# Side-chain recognition in a minibinder for a MOSC domain-containing protein

The target was a MOSC domain-containing protein from Pseudomonadota.

Target sequence: MATLIGIAKTSKLLAEMEELTEAQIEIDSGLQGDARGTKRQRQISILFEDDWKDACNELGADLSWLTRRANLFVSGMRAPREPGARIKIGNVELEVRVETEPCDLMDKQHKGLRATLEDDWRGGVCCSVQKPGNIKIGNDVKIVRDT

Starting binder sequence: SEETEIALLFLSGFAKGSGTDPDDTEDQKVKDFRKFVKALGEELTGDKEMKKIFSKDLLKLSDDDILKLLKELKNAKGYEKTLEVVKKFVKENN

Backbone model:
């Protein structure tokens, strides 16, 4: 069973990530108050715990998921690796648009981190919001099919 | 400065993500670029040259030059190469 285990935002592009226990997800702005949520088709980033752990294990490091600067942290599943995949978190629905490509900022955070994130969408996914709503730590996360 | 280095790395990441969504039009890429660069320029505090570049010089670029800049930024590795590309485009439009 997949579960939402982390929520984070930043009020400014250059500021540190702030952890939350719940958040509002909005059609036009992504995670409410997040400085990076206004990119219309890449509003929310999701990191998957097992993918993150694989990357960290290859480094021999134990890094906080906040190092990735993602909005959401999910346990119990891996990135679906499929543009168009629909992810339901509580009543919120997200559509996967692209993988969150690791950039050179990751190597500034920890030498070698960028390379360990490149394979298998380990760096997570960027999503657009399809159905808005409130999310909170502990919500079920699942892939849904259009029917 | 560290602030400047981080801002350039964010710009590099923005450029690498640009155009990876099949629904992105050229007009939308330019609008997104201007919005992103304006936000970075507003946050910069410690380096007046870099603040001017983000808040003014990059925003003066034509749509076509922004698209060319984004292409070159996708291939730039690290903040130093990113800065080199940015300064090239700013210099060519002064």
């Amino acid at each position: 069973m997949a579960t939402l285990i982390g929520i984070a935002k930043t009020s400014k592009l250059l500021a540190e990530m702030e952890e939350l226990t719940e958040a509002q997800i909005e059609i036009d702005s992504g995670l409410q108050g997040d400085a990076r949520g206004t990119k219309r088709q890449r509003q929310i980033s999701i990191l998957f715990e097992d993918d993150w752990k694989d990357a960290c294990n290859e480094l021999g490091a134990d890094l906080s998921w906040l190092t990735r600067r993602a909005n959401l942290f999910v346990s119990g599943m891996r990135a679906p690796r499929e543009p168009g995949a629909r992810i339901k978190i509580g009543n919120v629905e997200l559509e996967v648009r692209v993988e969150t490509e690791p950039c050179d900022l990751m190597d500034k955070q920890h030498k070698g981190l960028r390379a360990t994130l490149e394979d298998d969408w380990r760096g997570g996914v960027c999503c657009s919001v399809q159905k808005p709503g409130n999310i909170k730590i502990g919500n079920d996360v699942k892939i849904v099919r259009d029917t | 400065s560290e602030e400047t280095e981080i801002a350039l790395l964010f710009l590099s990441g923005f450029a690498k993500g640009s155009g990876t969504d099949p629904d992105d039009t050229e007009d939308q890429k330019v609008k997104d670029f201007r919005k992103f660069v304006k936000a970075l320029g507003e946050e910069l505090t410690g380096d007046k040259e870099m603040k001017k570049i983000f808040s003014k010089d990059l925003l003066k670029l034509s749509d076509d030059d922004i698209l060319k800049l984004l292409k070159e930024l996708k291939n730039a590795k690290g903040y130093e190469k990113t800065l080199e590309v940015v300064k090239k485009f700013v210099k060519e439009n002064n």

All structures and binding effects described here were computed, not measured.

## 1. E5F and E43L

In the binder's first helix, Glu5 formed a salt bridge with target Lys108. In its second, Glu43 lay against target Lys12, Leu13 and Leu14 and hydrogen-bonded to the leucines' backbone. In silico, E5F with E43L sharply lowered affinity, and the starting sequence remained the working design. No reliable complex emerged. Neither hydrophobic replacement could make its glutamate's polar bonds, a plausible cause.

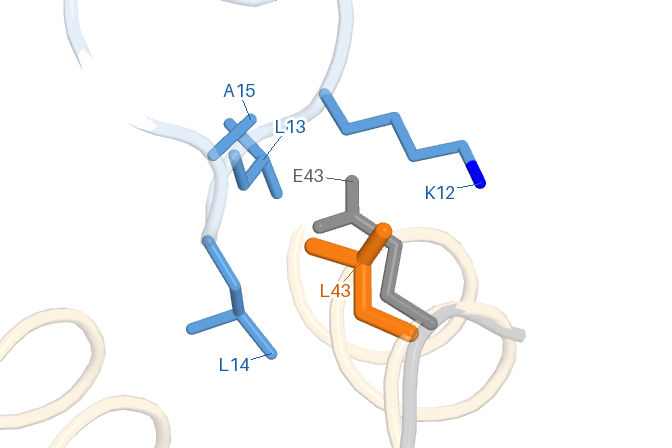
E43L overlaid on the earlier pose near target Lys12 to Ala15, with the old side chain gray, the new one orange and target residues blue. Only one of the repeated predictions is pictured each time, with dashes for its possible hydrogen bonds; the text goes by what most predictions agree on, which may be fewer bonds.

## 2. A39S

Ala39, in the binder's second helix, only grazed target Leu13. The prediction for A39S was essentially unchanged binding, and it was not adopted. Serine made the same glancing contact, suggesting that this peripheral position tolerated a small polar group.

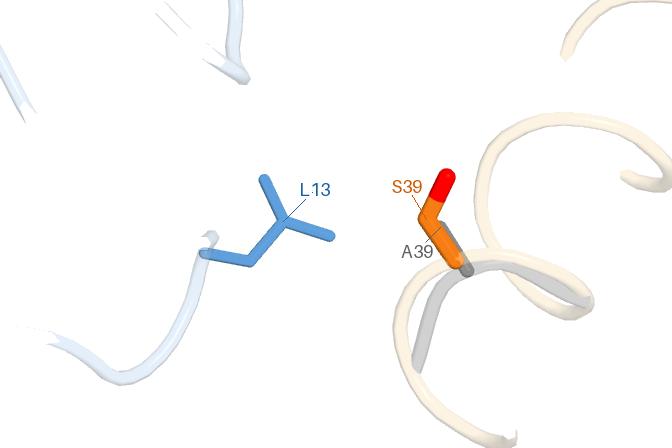
A39S beside target Leu13.

## 3. D21Y

Asp21, in a binder loop, touched target Gln41 and paired with Arg97. The model suggested that D21Y left affinity about where it was, so aspartate stayed. Tyrosine rested against target Gln41, Arg42 and Val98 and hydrogen-bonded to Arg42. Binder Asp23 gained a hydrogen bond to target Gln41, while binder Phe14 left target Lys39. The gains apparently just balanced the losses.

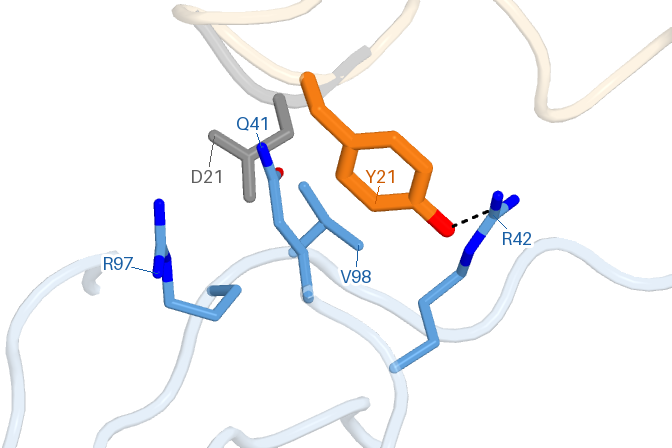
D21Y with target Gln41, Arg42, Arg97 and Val98.

## 4. F10M

Phe10, in the binder's first helix, contacted target Leu13, Leu14, Arg69 and Leu105. In silico, F10M raised affinity, and this mutant became the working design. Methionine gave up Arg69 but kept the leucines, and binder Ile6 and Leu44 now reached target Leu14. A flexible, slimmer side chain probably let its neighbors settle more closely around this hydrophobic patch.

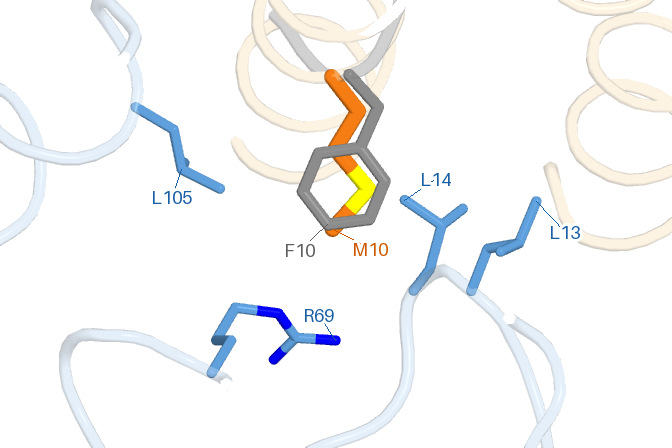
F10M with target Leu13, Leu14, Arg69 and Leu105.

## 5. M10W, G13I and G78R

Binder Met10 sat among the target leucines, and Gly13, a turn along the helix, brushed target Cys103. The backbone of binder loop residue Gly78 hydrogen-bonded to target Asp104. The predicted effect of the three mutations was much weaker binding, and they were discarded. The mutant had no dependable docked structure. Each mutation added bulk, so crowding was a likely cause, though none could be singled out.

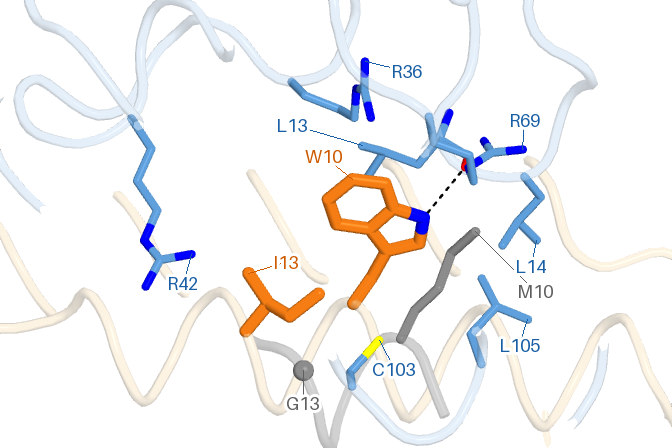
M10W and G13I near target residues including Leu13, Leu14, Cys103 and Leu105.

## 6. E5I, L9V and F36L

Binder Glu5 paired with target Lys108, and nearby Leu9 nestled against target Asp104, Leu105 and Lys108. Phe36, in the binder's second helix, rested on target Leu13. The model suggested that these mutations left affinity far lower, and the working design stood.

The binder shifted. Ile5 touched target Leu105 and Lys108 without a salt bridge, Val9 met Cys103 instead, and Leu36 hardly reached Leu13. Binder Glu2 and Ile6 lost target Lys108, and binder Met10 lost target Leu14. New polar contacts elsewhere apparently could not make up for the disturbed packing.

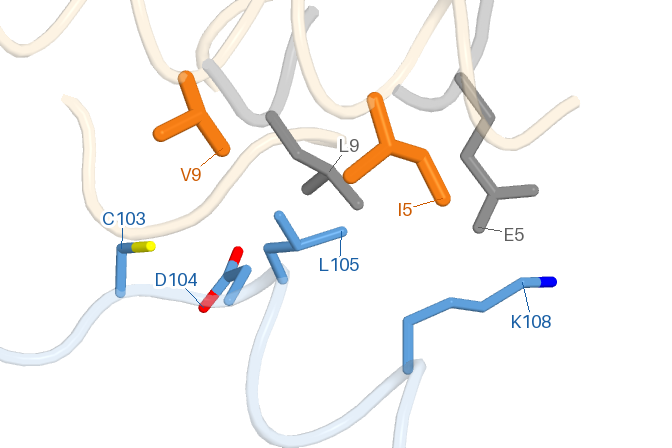
L9V and E5I with target Cys103, Asp104, Leu105 and Lys108.

## 7. E2N and T20K

Glu2, at the start of the binder's first helix, leaned on target Lys108, while binder loop residue Thr20 hydrogen-bonded to target Arg42. In silico, E2N with T20K increased affinity, and both entered the working design.

Asn2 hydrogen-bonded to target Lys108, and Lys20 formed a salt bridge with target Glu101. Binder Asp24 gained a salt bridge to target Arg42, although binder Asp21 left target Gln41. Better polar pairing may explain the gain, but the mutations' separate shares were unknown.

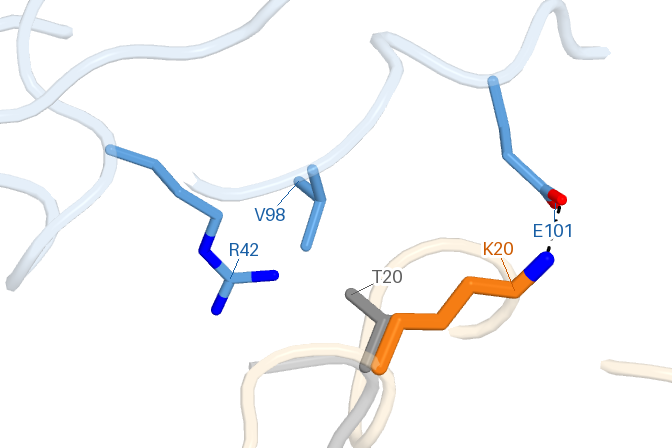
T20K with target Arg42, Val98 and Glu101.

## 8. D24S, F36I and G78A

Binder loop residue Asp24 paired with target Arg40 and Arg42. Binder Phe36 lay on target Leu13, and the Gly78 backbone bonded to target Asp104. The forecast for this mutant was weaker binding, and it was set aside.

Ser24 held no lasting contact and Ile36 only skimmed Leu13, whereas Ala78 preserved the backbone bond. Binder Lys16 gained a salt bridge to target Asp104, but binder Asp21 lost its own to target Arg97. Removing an acid beside the arginines and thinning the cover over Leu13 could both have contributed.

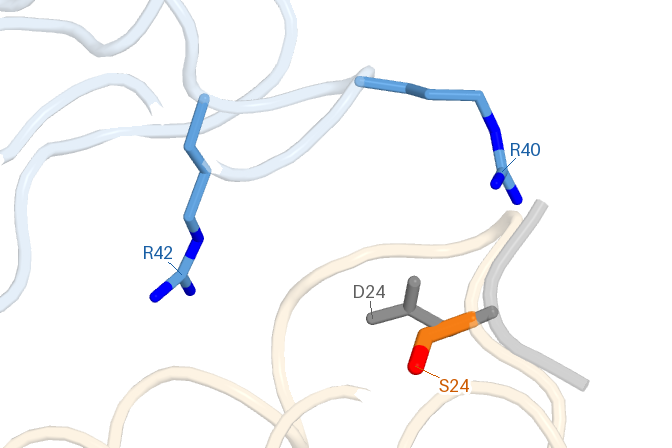
D24S with target Arg40 and Arg42.

## 9. L9H and F36I

Binder Leu9 fitted against target Asp104, Leu105 and Lys108, and binder Phe36 against target Leu13. The model suggested a steep fall in affinity with L9H and F36I, and neither was kept.

His9 retained only Leu105, and Ile36 again made little contact. Binder Asn2 and Ile6 lost target Lys108, and binder Met10 lost target Leu105. Because F36I also appeared in the less impaired preceding mutant, suspicion fell on histidine, whose polar ring seemed a poor substitute for leucine.

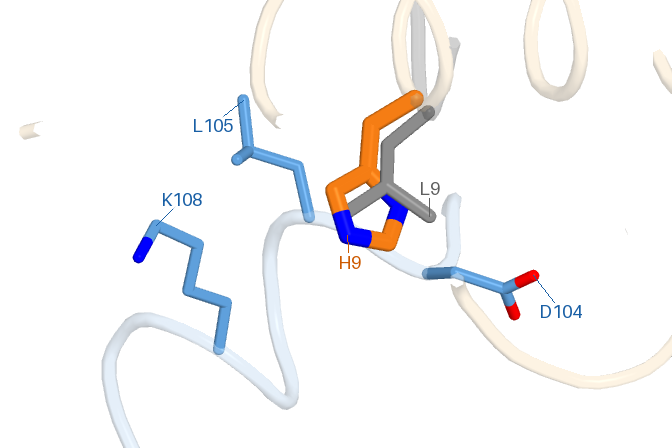
L9H with target Asp104, Leu105 and Lys108.

## 10. G17A and L40K

Binder loop residue Gly17 made a backbone hydrogen bond to target Arg42, and Leu40, in the second helix, covered target Leu13 and Leu14. In silico, G17A with L40K greatly reduced affinity, so the working design was unchanged. No binding position could be assigned with confidence. Lysine would have brought charge onto a hydrophobic patch, and alanine may have restricted a backbone shape available to glycine.

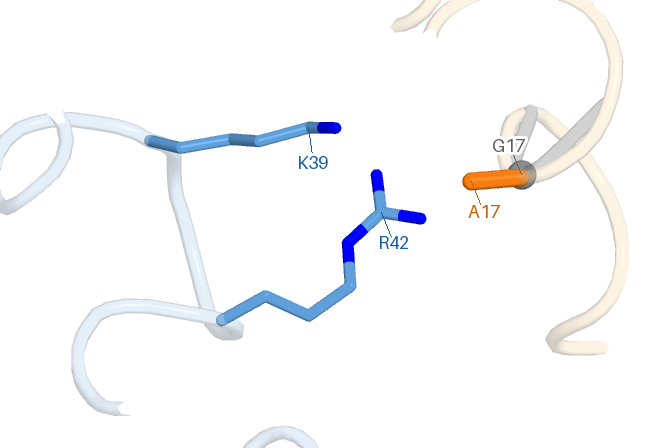
G17A overlaid on the earlier pose near target Lys39 and Arg42.

## 11. F14M and E43N

Phe14, in the binder's first helix, had contacted target Lys39, while binder Glu43 bonded to the backbone of target Leu13 and Leu14. The computed effect of F14M with E43N was weakened binding, and both were dropped. Met14 found no stable partner. Asn43 touched target Lys12 and Leu14 but made no backbone bonds, perhaps because it was too short to reach.

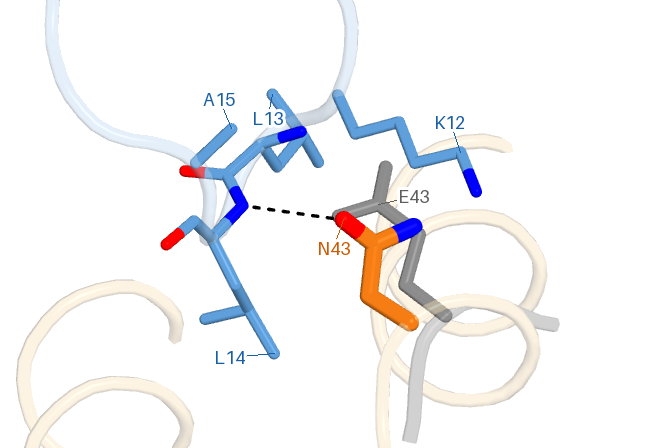
E43N with target Lys12, Leu13, Leu14 and Ala15.

## 12. E5W and E43K

Binder Glu5 still paired with target Lys108, and binder Glu43 still held the target backbone at Leu13 and Leu14. The model suggested that E5W with E43K left affinity far below that of the working design, which was retained. The complex could not be reliably modelled. Tryptophan could form no salt bridge, and lysine could not accept hydrogen bonds from backbone amides and might have been repelled by target Lys12.

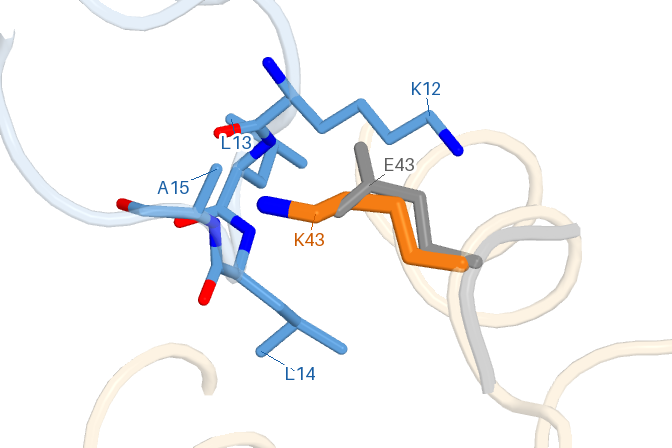
E43K overlaid on the earlier pose near target Lys12 to Ala15.

## 13. D23N and L44A

Binder loop residue Asp23 paired with target Arg97, and Leu44, just beyond the second helix, touched target Leu14. In silico, D23N with L44A lowered affinity, and the mutant was not pursued.

Asn23 stayed against Arg97 without the charge pairing, while Ala44 lost contact. Binder Ile6 slipped off target Leu14 and Leu105, and binder Gly17 lost its bond to target Arg42. These losses evidently outweighed new contacts from binder Asp21 to target Arg42 and Val98.

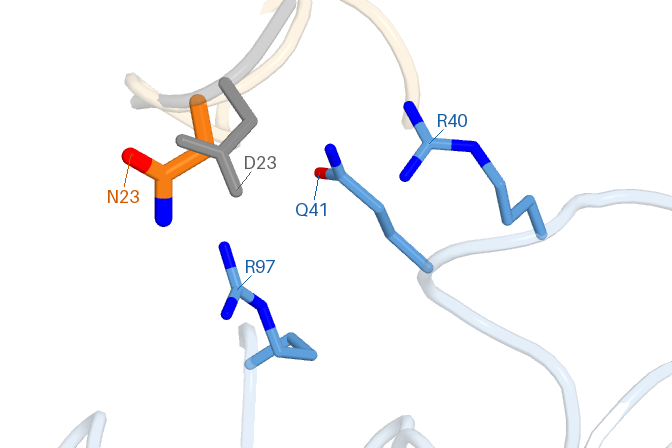
D23N with target Arg40, Gln41 and Arg97.

## 14. K16E, K20F and K77R

Lys16, in the binder's first helix, and Lys77, in a binder loop, both sat near the like-charged target Arg114. Binder Lys20 paired with target Glu101. The prediction for the three mutations was stronger binding, and all joined the working design.

Glu16 formed a salt bridge with target Arg114, despite lying near the acidic Asp104. Phe20 gave up Glu101 and bonded through its backbone to target Arg42, while Arg77 remained close to Arg114. Binder Asp21 moved onto target Lys39 and Arg40, and the loop's salt bridges to target Arg97 and Arg42 disappeared. Turning repulsion into attraction at position 16 was a plausible benefit, but it was not isolated from the other changes.

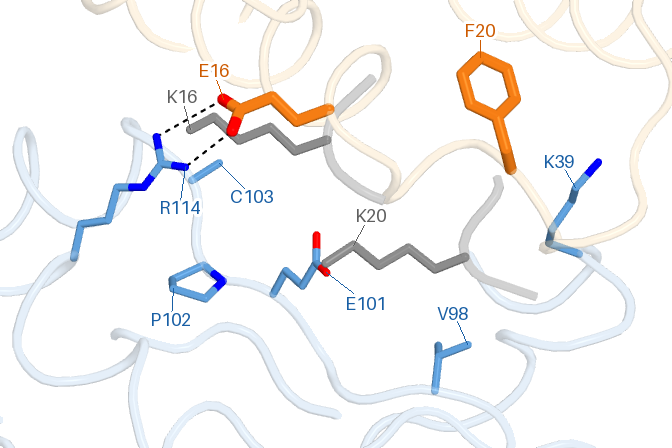
K16E and K20F near target residues including Lys39, Val98, Glu101 and Arg114.

## 15. I6A and R77N

Ile6, in the binder's first helix, spanned target Leu14, Leu105 and Lys108, while binder Arg77 lay near target Arg114. The model suggested that I6A with R77N left affinity lower, and neither was carried forward.

Ala6 kept only Lys108, and Asn77 just brushed target Asp104. Binder Asp21 lost its packing against target Lys39, and binder Asp23 its salt bridge to target Arg40. Lost hydrophobic contact probably cost more than any relief of charge repulsion returned.

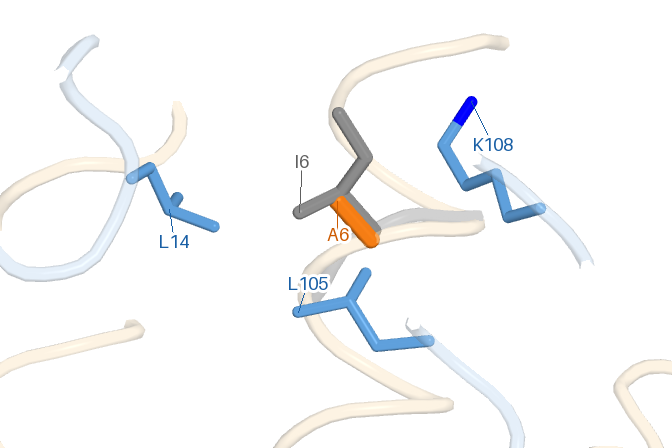
I6A with target Leu14, Leu105 and Lys108.

## 16. L9K and G13Y

Binder Leu9 lay against target Asp104, Leu105 and Lys108, with binder Gly13 at the edge of target Cys103. In silico, L9K with G13Y cut affinity drastically, and both were rejected. No credible bound arrangement was found. Lysine would have placed positive charge beside Lys108, and tyrosine may have lacked room where glycine had fitted.

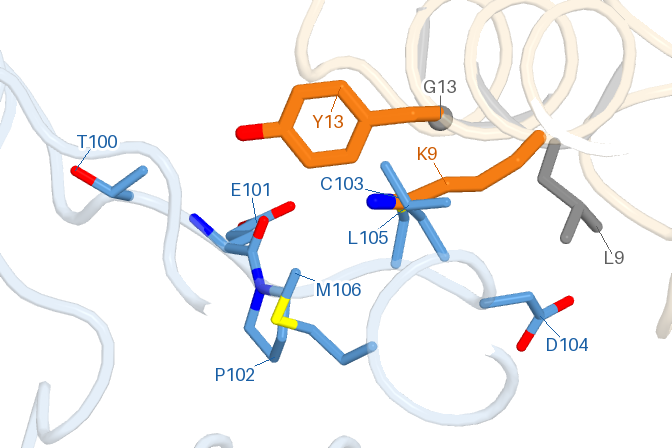
L9K and G13Y overlaid on the earlier pose near target Thr100 to Met106.

## The final design and the target's preferences

The best design was mutant 14, which differed from the start by E2N, F10M, K16E, T20F and K77R. It had a confidently modelled interface and was predicted to bind far better than the starting design.

Final binder sequence: SNETEIALLMLSGFAEGSGFDPDDTEDQKVKDFRKFVKALGEELTGDKEMKKIFSKDLLKLSDDDILKLLKELKNARGYEKTLEVVKKFVKENN

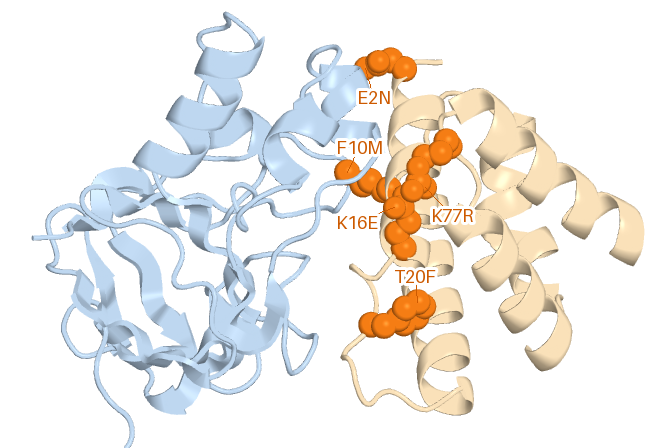
The final complex, with the target pale blue, the binder pale orange and side chains that differ from the start as orange spheres.

The predictions favored hydrophobic cover for target Leu13, Leu14 and Leu105, supplied by binder Ile6, Leu9, Met10, Phe36, Leu40 and Leu44. Methionine in place of phenylalanine at position 10 was the only gain traced to a single mutation. The other preferences were largely inferred from combined changes.

Around this core, the predictions favored polar partners: binder Asn2 and Glu5 for target Lys108, binder Glu16 for target Arg114, and binder Glu43 for the target backbone at Leu13 and Leu14. Binder Asp21, Asp23, Asp24 and Asp32 complemented target Lys39 and Arg40, although position 21 had also tolerated tyrosine. The binder's backbone engaged target Arg42 from positions 17 and 20, and target Asp104 from position 78.

The predictions argued against shrinking the binder's core side chains, putting polar or charged groups at positions 9 and 40, adding bulk at positions 10 and 13, or replacing Glu5 and Glu43.